# Reading a nanobody's interface with a YokE-like PH domain protein

Our starting design is a 115-residue nanobody that finds no convincing resting place on its target, a YokE-like PH domain-containing protein from unclassified Actinomycetes. None of these binders has been made or assayed; every structure and every effect on binding is a computed prediction.

Target sequence: MNPLFFIFPTVEQGDTMVRGDSRIPFNHARLRLYTDETFLWGCTAQVETNLDGVLFFTDQRIIVAYYQKPSGVARFFWAKDEPINIRTFAFQFDDTTMRCQIDDLDVQISAEAFAGLLDWIQWNNIELQTQDAGESDAL

Starting nanobody: EVQLVESGGGLVQTGDSLRLSCAASGSVSGIDLMAWFRQAPGKQRELVARVDNDLSTLYADFAKVRFTISRDTAKQTVYLQMSSLRPEDTAVYYCAVKWQGISYWGQGTQVTVSS

Modelled complex:
């Protein structure tokens, strides 16, 4: 099985690498970038347990886009205007992925992407809230 | 490779001011972001303030009134002017830069504010 979860450092690489049902959310996120918004990196994700999606990390916000029939949906989490609550869940971890919650949105991303999320949070003055279901996997 | 050298920390009294400075060295150009973070005992490291290459700034709420970040691009040096210091500001203060997508951290400088 090829990796379902990967990082793309540029929009051009994402446009090349993102396939299948993740194409729709990728295109929706891409179309939401402002002219004065700088893409930093992105990743593929599972959203709300089983929906194909992507995350874009920018100098202004996180864009979470996911496939919901018949089209993509996008959620926006702004760094400049409001804090974002990030929570992790201990169950359903494996060696290569992390399940977390961005406010009320459930996402699953690679462990590498999760480290990038935590780094992005540190630089954008967002309080990290970690909630484990009976155990902790501190970062 | 980026090396960061902090200075300016120390022991001060409530109400005092301090100026922290941090110089980035190495074969670097075009540092994207420079910042100060702090970590108090038993707490997570938190952003105090950051400044990007166009001099736009972002401050934590606790810092907005009392602290000023500034940047000397020619010297690749970032400063934090701290005023009206309180015991709650006691922490290790870390200089950080983001260069070519990678975060680099200084060793930290202790700031202790006594009552």

Residues are numbered sequentially along each chain, without an antibody numbering scheme. Substitutions are always in the binder, and each trial is compared with the parent sequence, meaning the best design up to that point.

## Trial 1

How does Arg50Gln + Ala96Ser rate as a modification to binding?

Prediction: Harmful, most likely.

The binder loses a positive charge at position 50 in CDR2 and gains a hydroxyl at position 96 in CDR3. Neither parent nor variant docks reliably, so we cannot point to a lost contact or divide the blame.

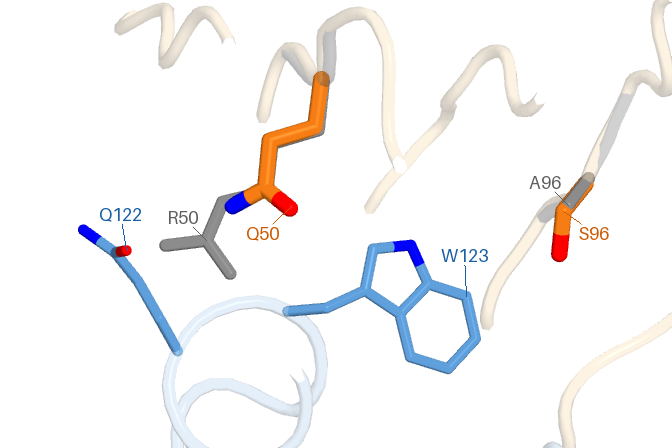
Arg50Gln + Ala96Ser near target Gln122 and Trp123, with old side chains gray, new ones orange and target residues blue, as in all the close-ups. In every panel, a dashed line is a polar contact in that particular model; the text goes by what most predictions agree on, which may be fewer bonds.

## Trial 2

Does Arg50Met make this binder stickier to the target?

Prediction: No, less sticky.

Methionine keeps much of arginine's length but has neither its charge nor its hydrogen-bond donors. The placement stays uncertain, though we might infer that a long, flexible side chain is not enough here.

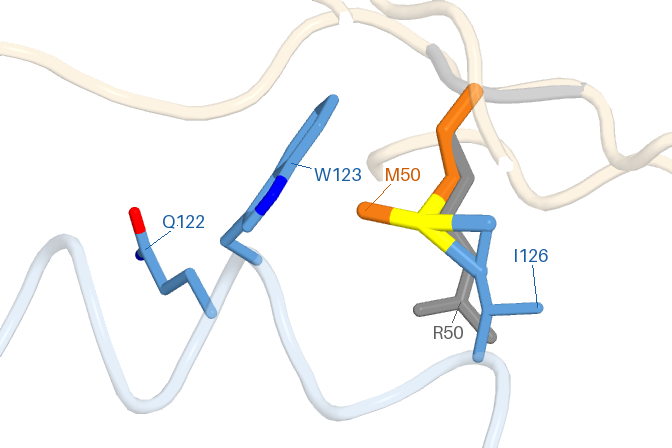
Arg50Met, with target Gln122, Trp123 and Ile126.

## Trial 3

Is Ser103Arg favourable or unfavourable for binding?

Prediction: Unfavourable.

A small hydroxyl side chain in the binder's CDR3 gives way to a long, charged one. Either size or charge could be the trouble, and without a trustworthy complex we cannot say which.

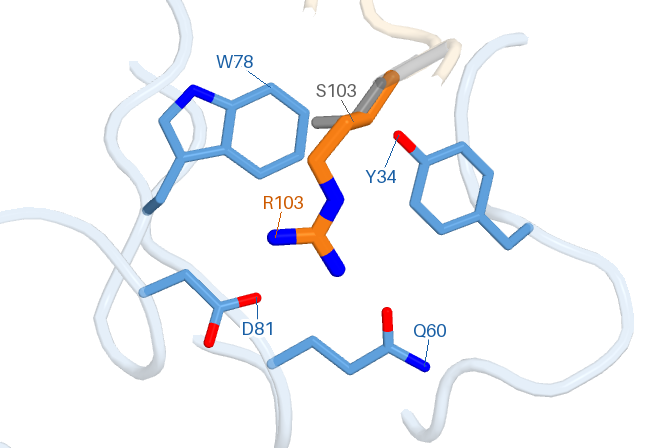
Ser103Arg, with target Tyr34, Gln60, Trp78 and Asp81.

## Trial 4

Does Ala35Gly + Ser103Tyr strengthen how the binder holds onto the target?

Prediction: No, binding gets weaker.

The binder's CDR1 loses a methyl group while CDR3 gains an aromatic ring, and the docking remains unresolved. Enlarging residue 103 again accompanies a loss, but the glycine could also be responsible.

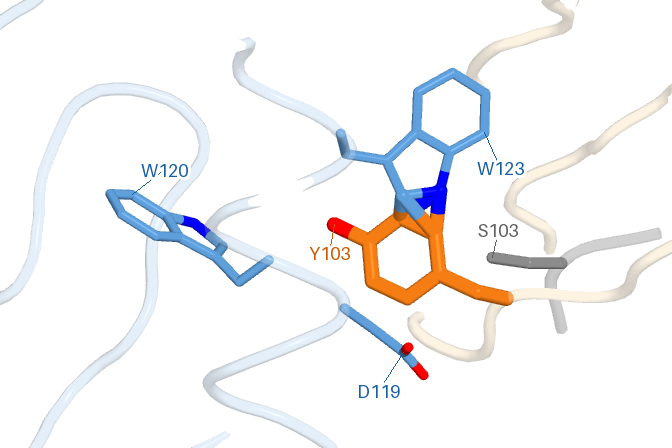
Ser103Tyr, with target Asp119, Trp120 and Trp123.

## Trial 5

How would we rate the effect of Arg50Thr on binding?

Prediction: Probably harmful.

Threonine can form hydrogen bonds, but it is short and uncharged. There are no dependable contacts to inspect, yet the pattern suggests that binder position 50 needs more than polarity.

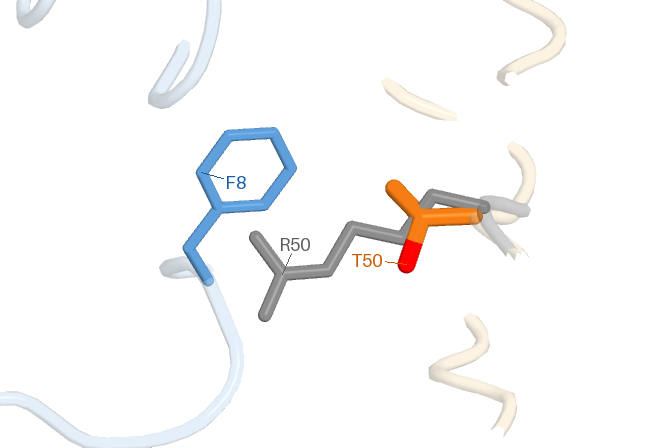
Arg50Thr, with target Phe8.

## Trial 6

Is the binder stickier with Gly30Asn + Leu55Gly?

Prediction: No, about equally sticky.

The binder gives up a flexible glycine in CDR1 and acquires one in CDR2, still without settling on the target. Both substitutions may be harmless, or their effects may cancel. The parent sequence stays.

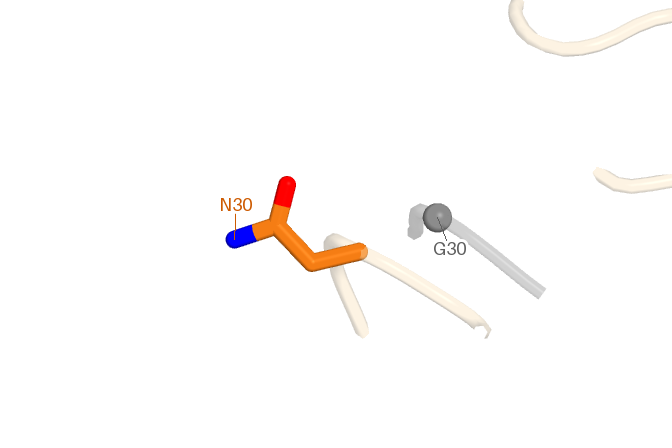
Gly30Asn, with no target residue close enough to draw.

## Trial 7

Does Arg50Asp + Lys98Thr count as favourable or unfavourable for binding?

Prediction: Unfavourable.

One positive charge is reversed in the binder's CDR2 and another is removed in CDR3. No clear binding mode emerges. The loss fits the other replacements of Arg50, so it tells us little about Thr98.

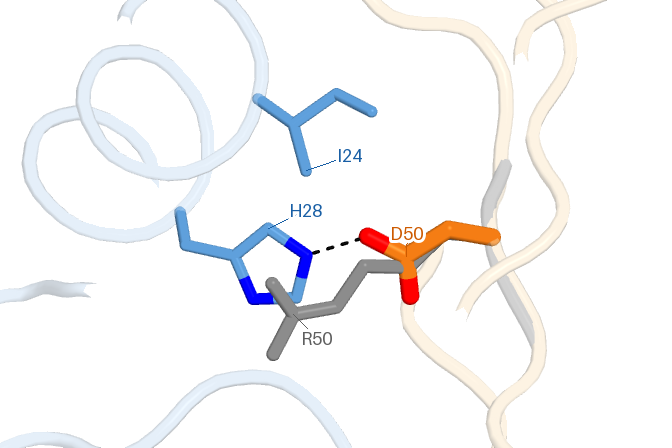
Arg50Asp, with target Ile24 and His28.

## Trial 8

Does Ser103Ile strengthen the binder's hold?

Prediction: No, the hold weakens.

Isoleucine puts a branched hydrocarbon where CDR3 had a hydroxyl, and the complex is still ill defined. Charged, aromatic and aliphatic replacements have all appeared in poorer designs, which suggests that serine's small size matters.

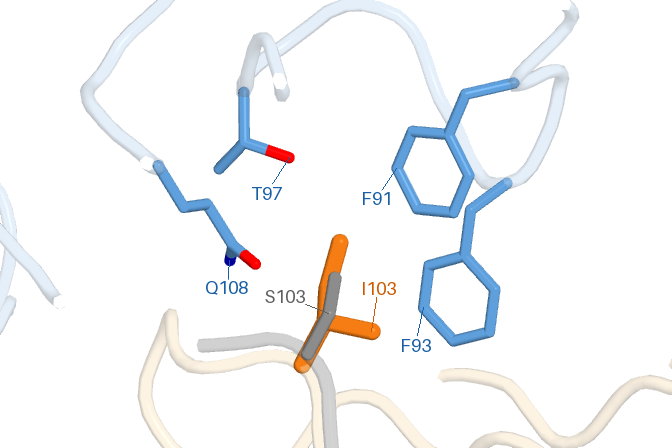
Ser103Ile, with target Phe91, Phe93, Thr97 and Gln108.

## Trial 9

How does Asn53Arg + Tyr59Lys rate as a change to binding?

Prediction: Beneficial, most likely.

The binder now takes up a defined position on the target, yet neither new CDR2 residue makes a persistent contact, so direct interactions do not explain the gain. The added positive charge might suit this acidic target, or the loop's shape might shift. Both substitutions enter the parent sequence, and we cannot credit either alone.

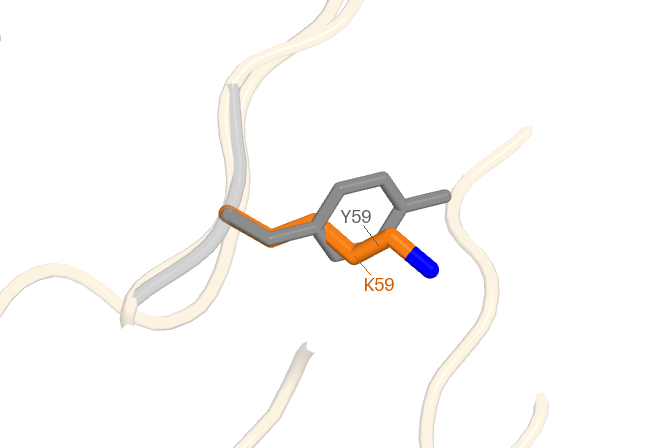
Tyr59Lys, with no target residue close enough to draw.

## Trial 10

Does Arg50Tyr make the binder stickier?

Prediction: No, far less sticky.

In the parent, binder Arg50 lies against target Trp123, hydrogen-bonds to that residue's backbone and also bonds to target Asn124, all within a helix. With tyrosine, the defined placement disappears. Arginine seems to supply a combination of reach, a flat charged tip and multiple donors that glutamine, methionine, threonine, aspartate and tyrosine all lack.

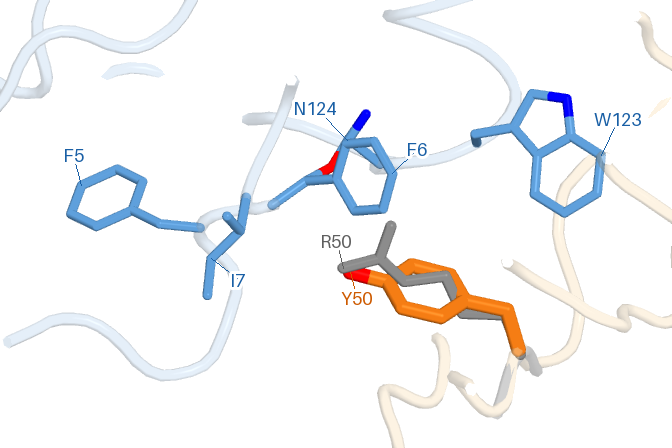
Arg50Tyr laid onto the parent's pose, with target Phe5, Phe6, Ile7, Trp123 and Asn124.

## Trial 11

Is Lys98Met favourable or unfavourable for binding?

Prediction: Favourable.

Lys98, in the binder's CDR3, forms a salt bridge with target Asp119 and leans on target Trp123. Methionine gives up the bridge, keeps the tryptophan contact and adds one with Leu40 on a target strand. Binder Asp32 also comes to rest against target Thr38.

Why might losing a salt bridge help? Lysine pays a price for shedding water beside hydrophobic groups, whereas methionine can nestle between them cheaply. Met98 is carried forward.

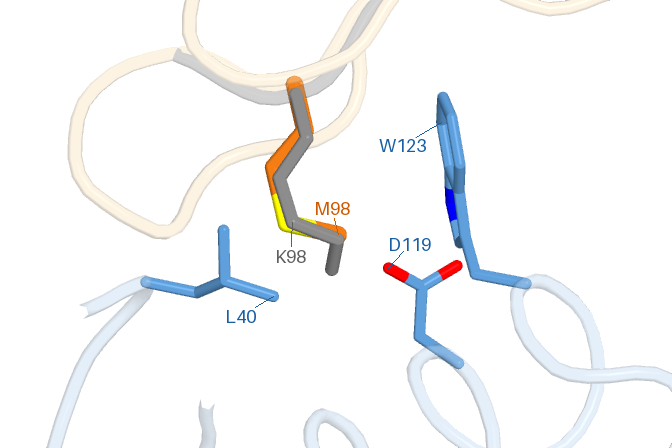
Lys98Met, with target Leu40, Asp119 and Trp123.

## Trial 12

Does Ala35Tyr strengthen how the binder holds on?

Prediction: No, binding gets much weaker.

Ala35, in the binder's CDR1, sits directly against target Trp123. With tyrosine there, the binder no longer docks convincingly, probably because the new ring takes space the tryptophan needs. Glycine also appeared in a poorer design, though with a second substitution, so alanine may be just the size for this spot.

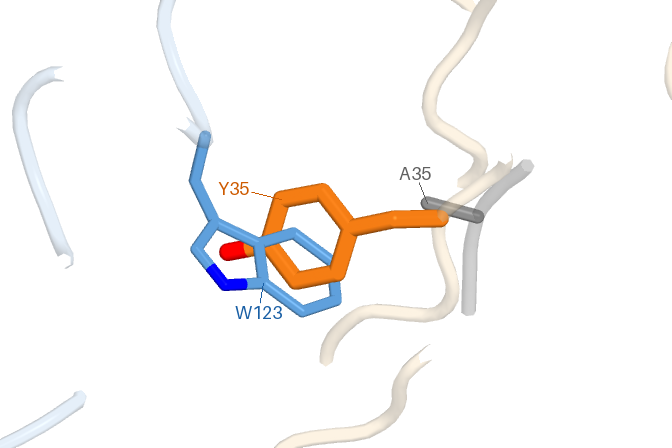
Ala35Tyr laid onto the parent's pose, with target Trp123.

## Trial 13

How should we rate Asp52Asn + Ser56Arg for binding?

Prediction: Strongly beneficial, most likely.

In the parent's CDR2, Asp52 lies close to target Asp59, one negative charge beside another. Asparagine has nearly the same shape but is neutral and can donate hydrogen bonds. It bonds to target Thr38 and Asp59, both in loops, and fits against the latter.

Binder Ser56 has no lasting contact, while Arg56 lands near the like charge of target Lys80. Elsewhere, the backbone of binder Leu47 gains a hydrogen bond to target Asn125, and binder Leu58 loses touch with target Asn124. Relief of the acid–acid repulsion is the plausible explanation, but this trial does not isolate it. Both substitutions join the parent sequence.

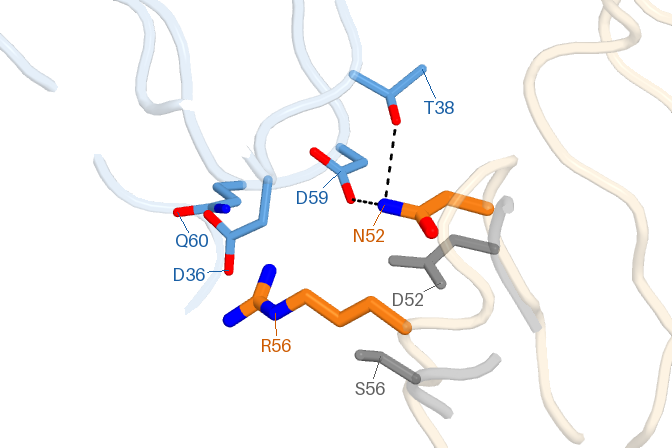
Asp52Asn + Ser56Arg, with target Asp36, Thr38, Asp59 and Gln60.

## Trial 14

Does Lys59Tyr + Val97Glu make this binder stickier?

Prediction: No, about equally sticky.

Binder position 59 stays free of regular contact when its original tyrosine returns. In CDR3, residue 97 only grazes target Trp123, whether valine or glutamate, and binder Gln100 picks up a contact with target Thr10. Both substituted positions look tolerant, although opposing effects could be hidden. We keep the parent sequence.

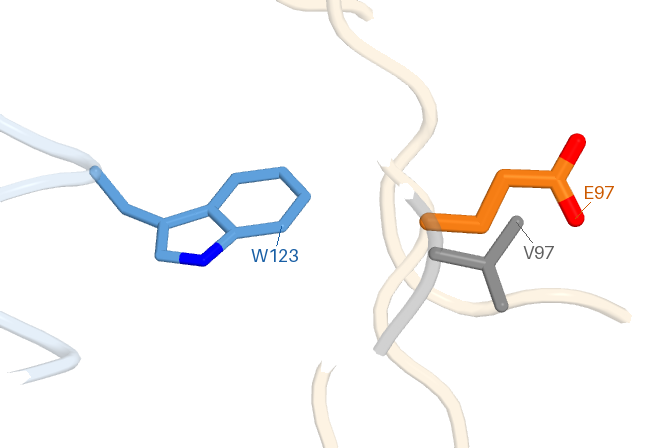
Val97Glu, with target Trp123.

## Trial 15

Is Val28Ile + Leu55Gly favourable or unfavourable for binding?

Prediction: Strongly unfavourable.

Neither binder position, in CDR1 and CDR2 respectively, touches the target consistently before or after, so contacts leave this loss unexplained. Leu55Gly was part of a neutral pair in trial 6, but that parent had no settled placement to disturb. Altered loop shape is a possibility, and either substitution could cause it.

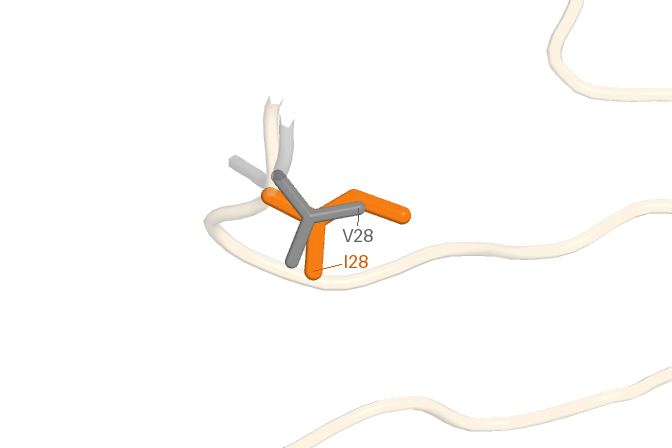
Val28Ile, with no target residue close enough to draw.

## Trial 16

Does Asn52Glu + Arg53Tyr strengthen the binder's hold on the target?

Prediction: No, binding gets much weaker.

Binder Glu52 still hydrogen-bonds to target Thr38 and touches target Asp59, but it trades asparagine's bond with Asp59 for a like-charge encounter. Binder Arg53 brushes Thr38, whereas Tyr53 makes no regular contact. A new hydrogen bond from binder Arg56 to the backbone of target Asp36 does not make up the difference.

Both acids at position 52 thus appear in poorer designs than asparagine does. That supports repulsion as a cause, though losing Arg53 may contribute. The parent sequence stands.

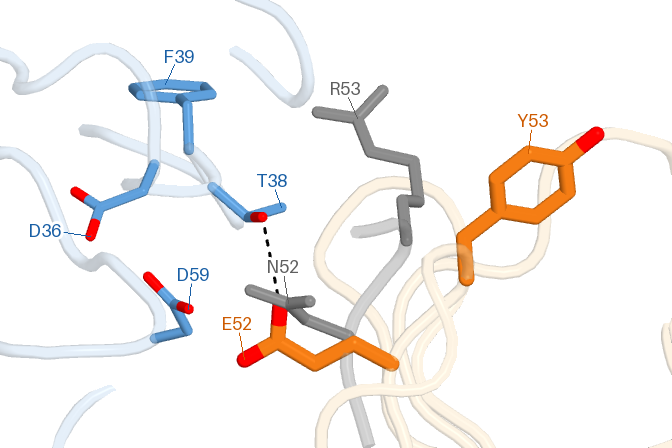
Asn52Glu + Arg53Tyr, with target Asp36, Thr38, Phe39 and Asp59.

## What does this target want?

The best design comes from trial 13 and carries Asp52Asn + Asn53Arg + Ser56Arg + Tyr59Lys + Lys98Met. It is predicted to bind far better than the start, through a confidently modelled interface.

Final nanobody: EVQLVESGGGLVQTGDSLRLSCAASGSVSGIDLMAWFRQAPGKQRELVARVNRDLRTLKADFAKVRFTISRDTAKQTVYLQMSSLRPEDTAVYYCAVMWQGISYWGQGTQVTVSS

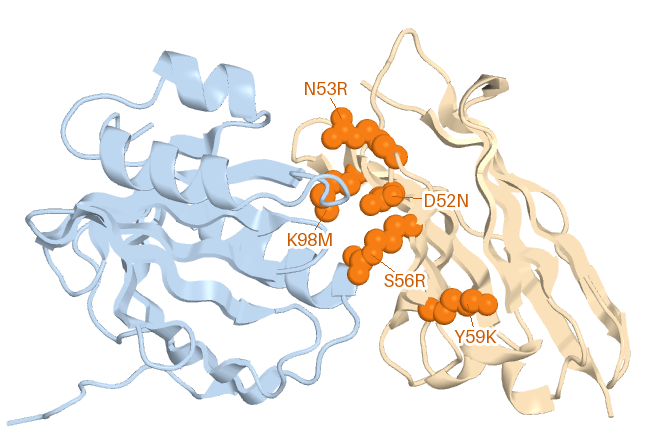
The final complex, with the target pale blue, the binder pale orange and side chains that differ from the start shown as orange spheres.

The predictions favour a binder built around target Trp123. Binder Leu33, Ala35, Phe37, Arg50, Ala96, Met98 and Ser103 surround it, with Leu33 and Met98 also covering target Leu40. Position 98 does better with hydrophobic methionine than with lysine, and position 35 appears to need a small side chain. So does position 103, where serine hydrogen-bonds to target Asp119 and Trp123. Binder Gly101 adds a backbone-to-backbone bond with target Leu40.

In CDR2, the predictions favour arginine at position 50, bonding to target Asn124 and the backbones of target Asp59 and Trp123. At position 52, they favour a neutral hydrogen-bonding side chain facing target Thr38 and Asp59.

The changes to avoid, on this computed evidence, are replacing Arg50, adding bulk at binder positions 35 or 103, and placing an acid beside target Asp59. Loop residues away from the interface also deserve care, since changing them can carry a large predicted cost.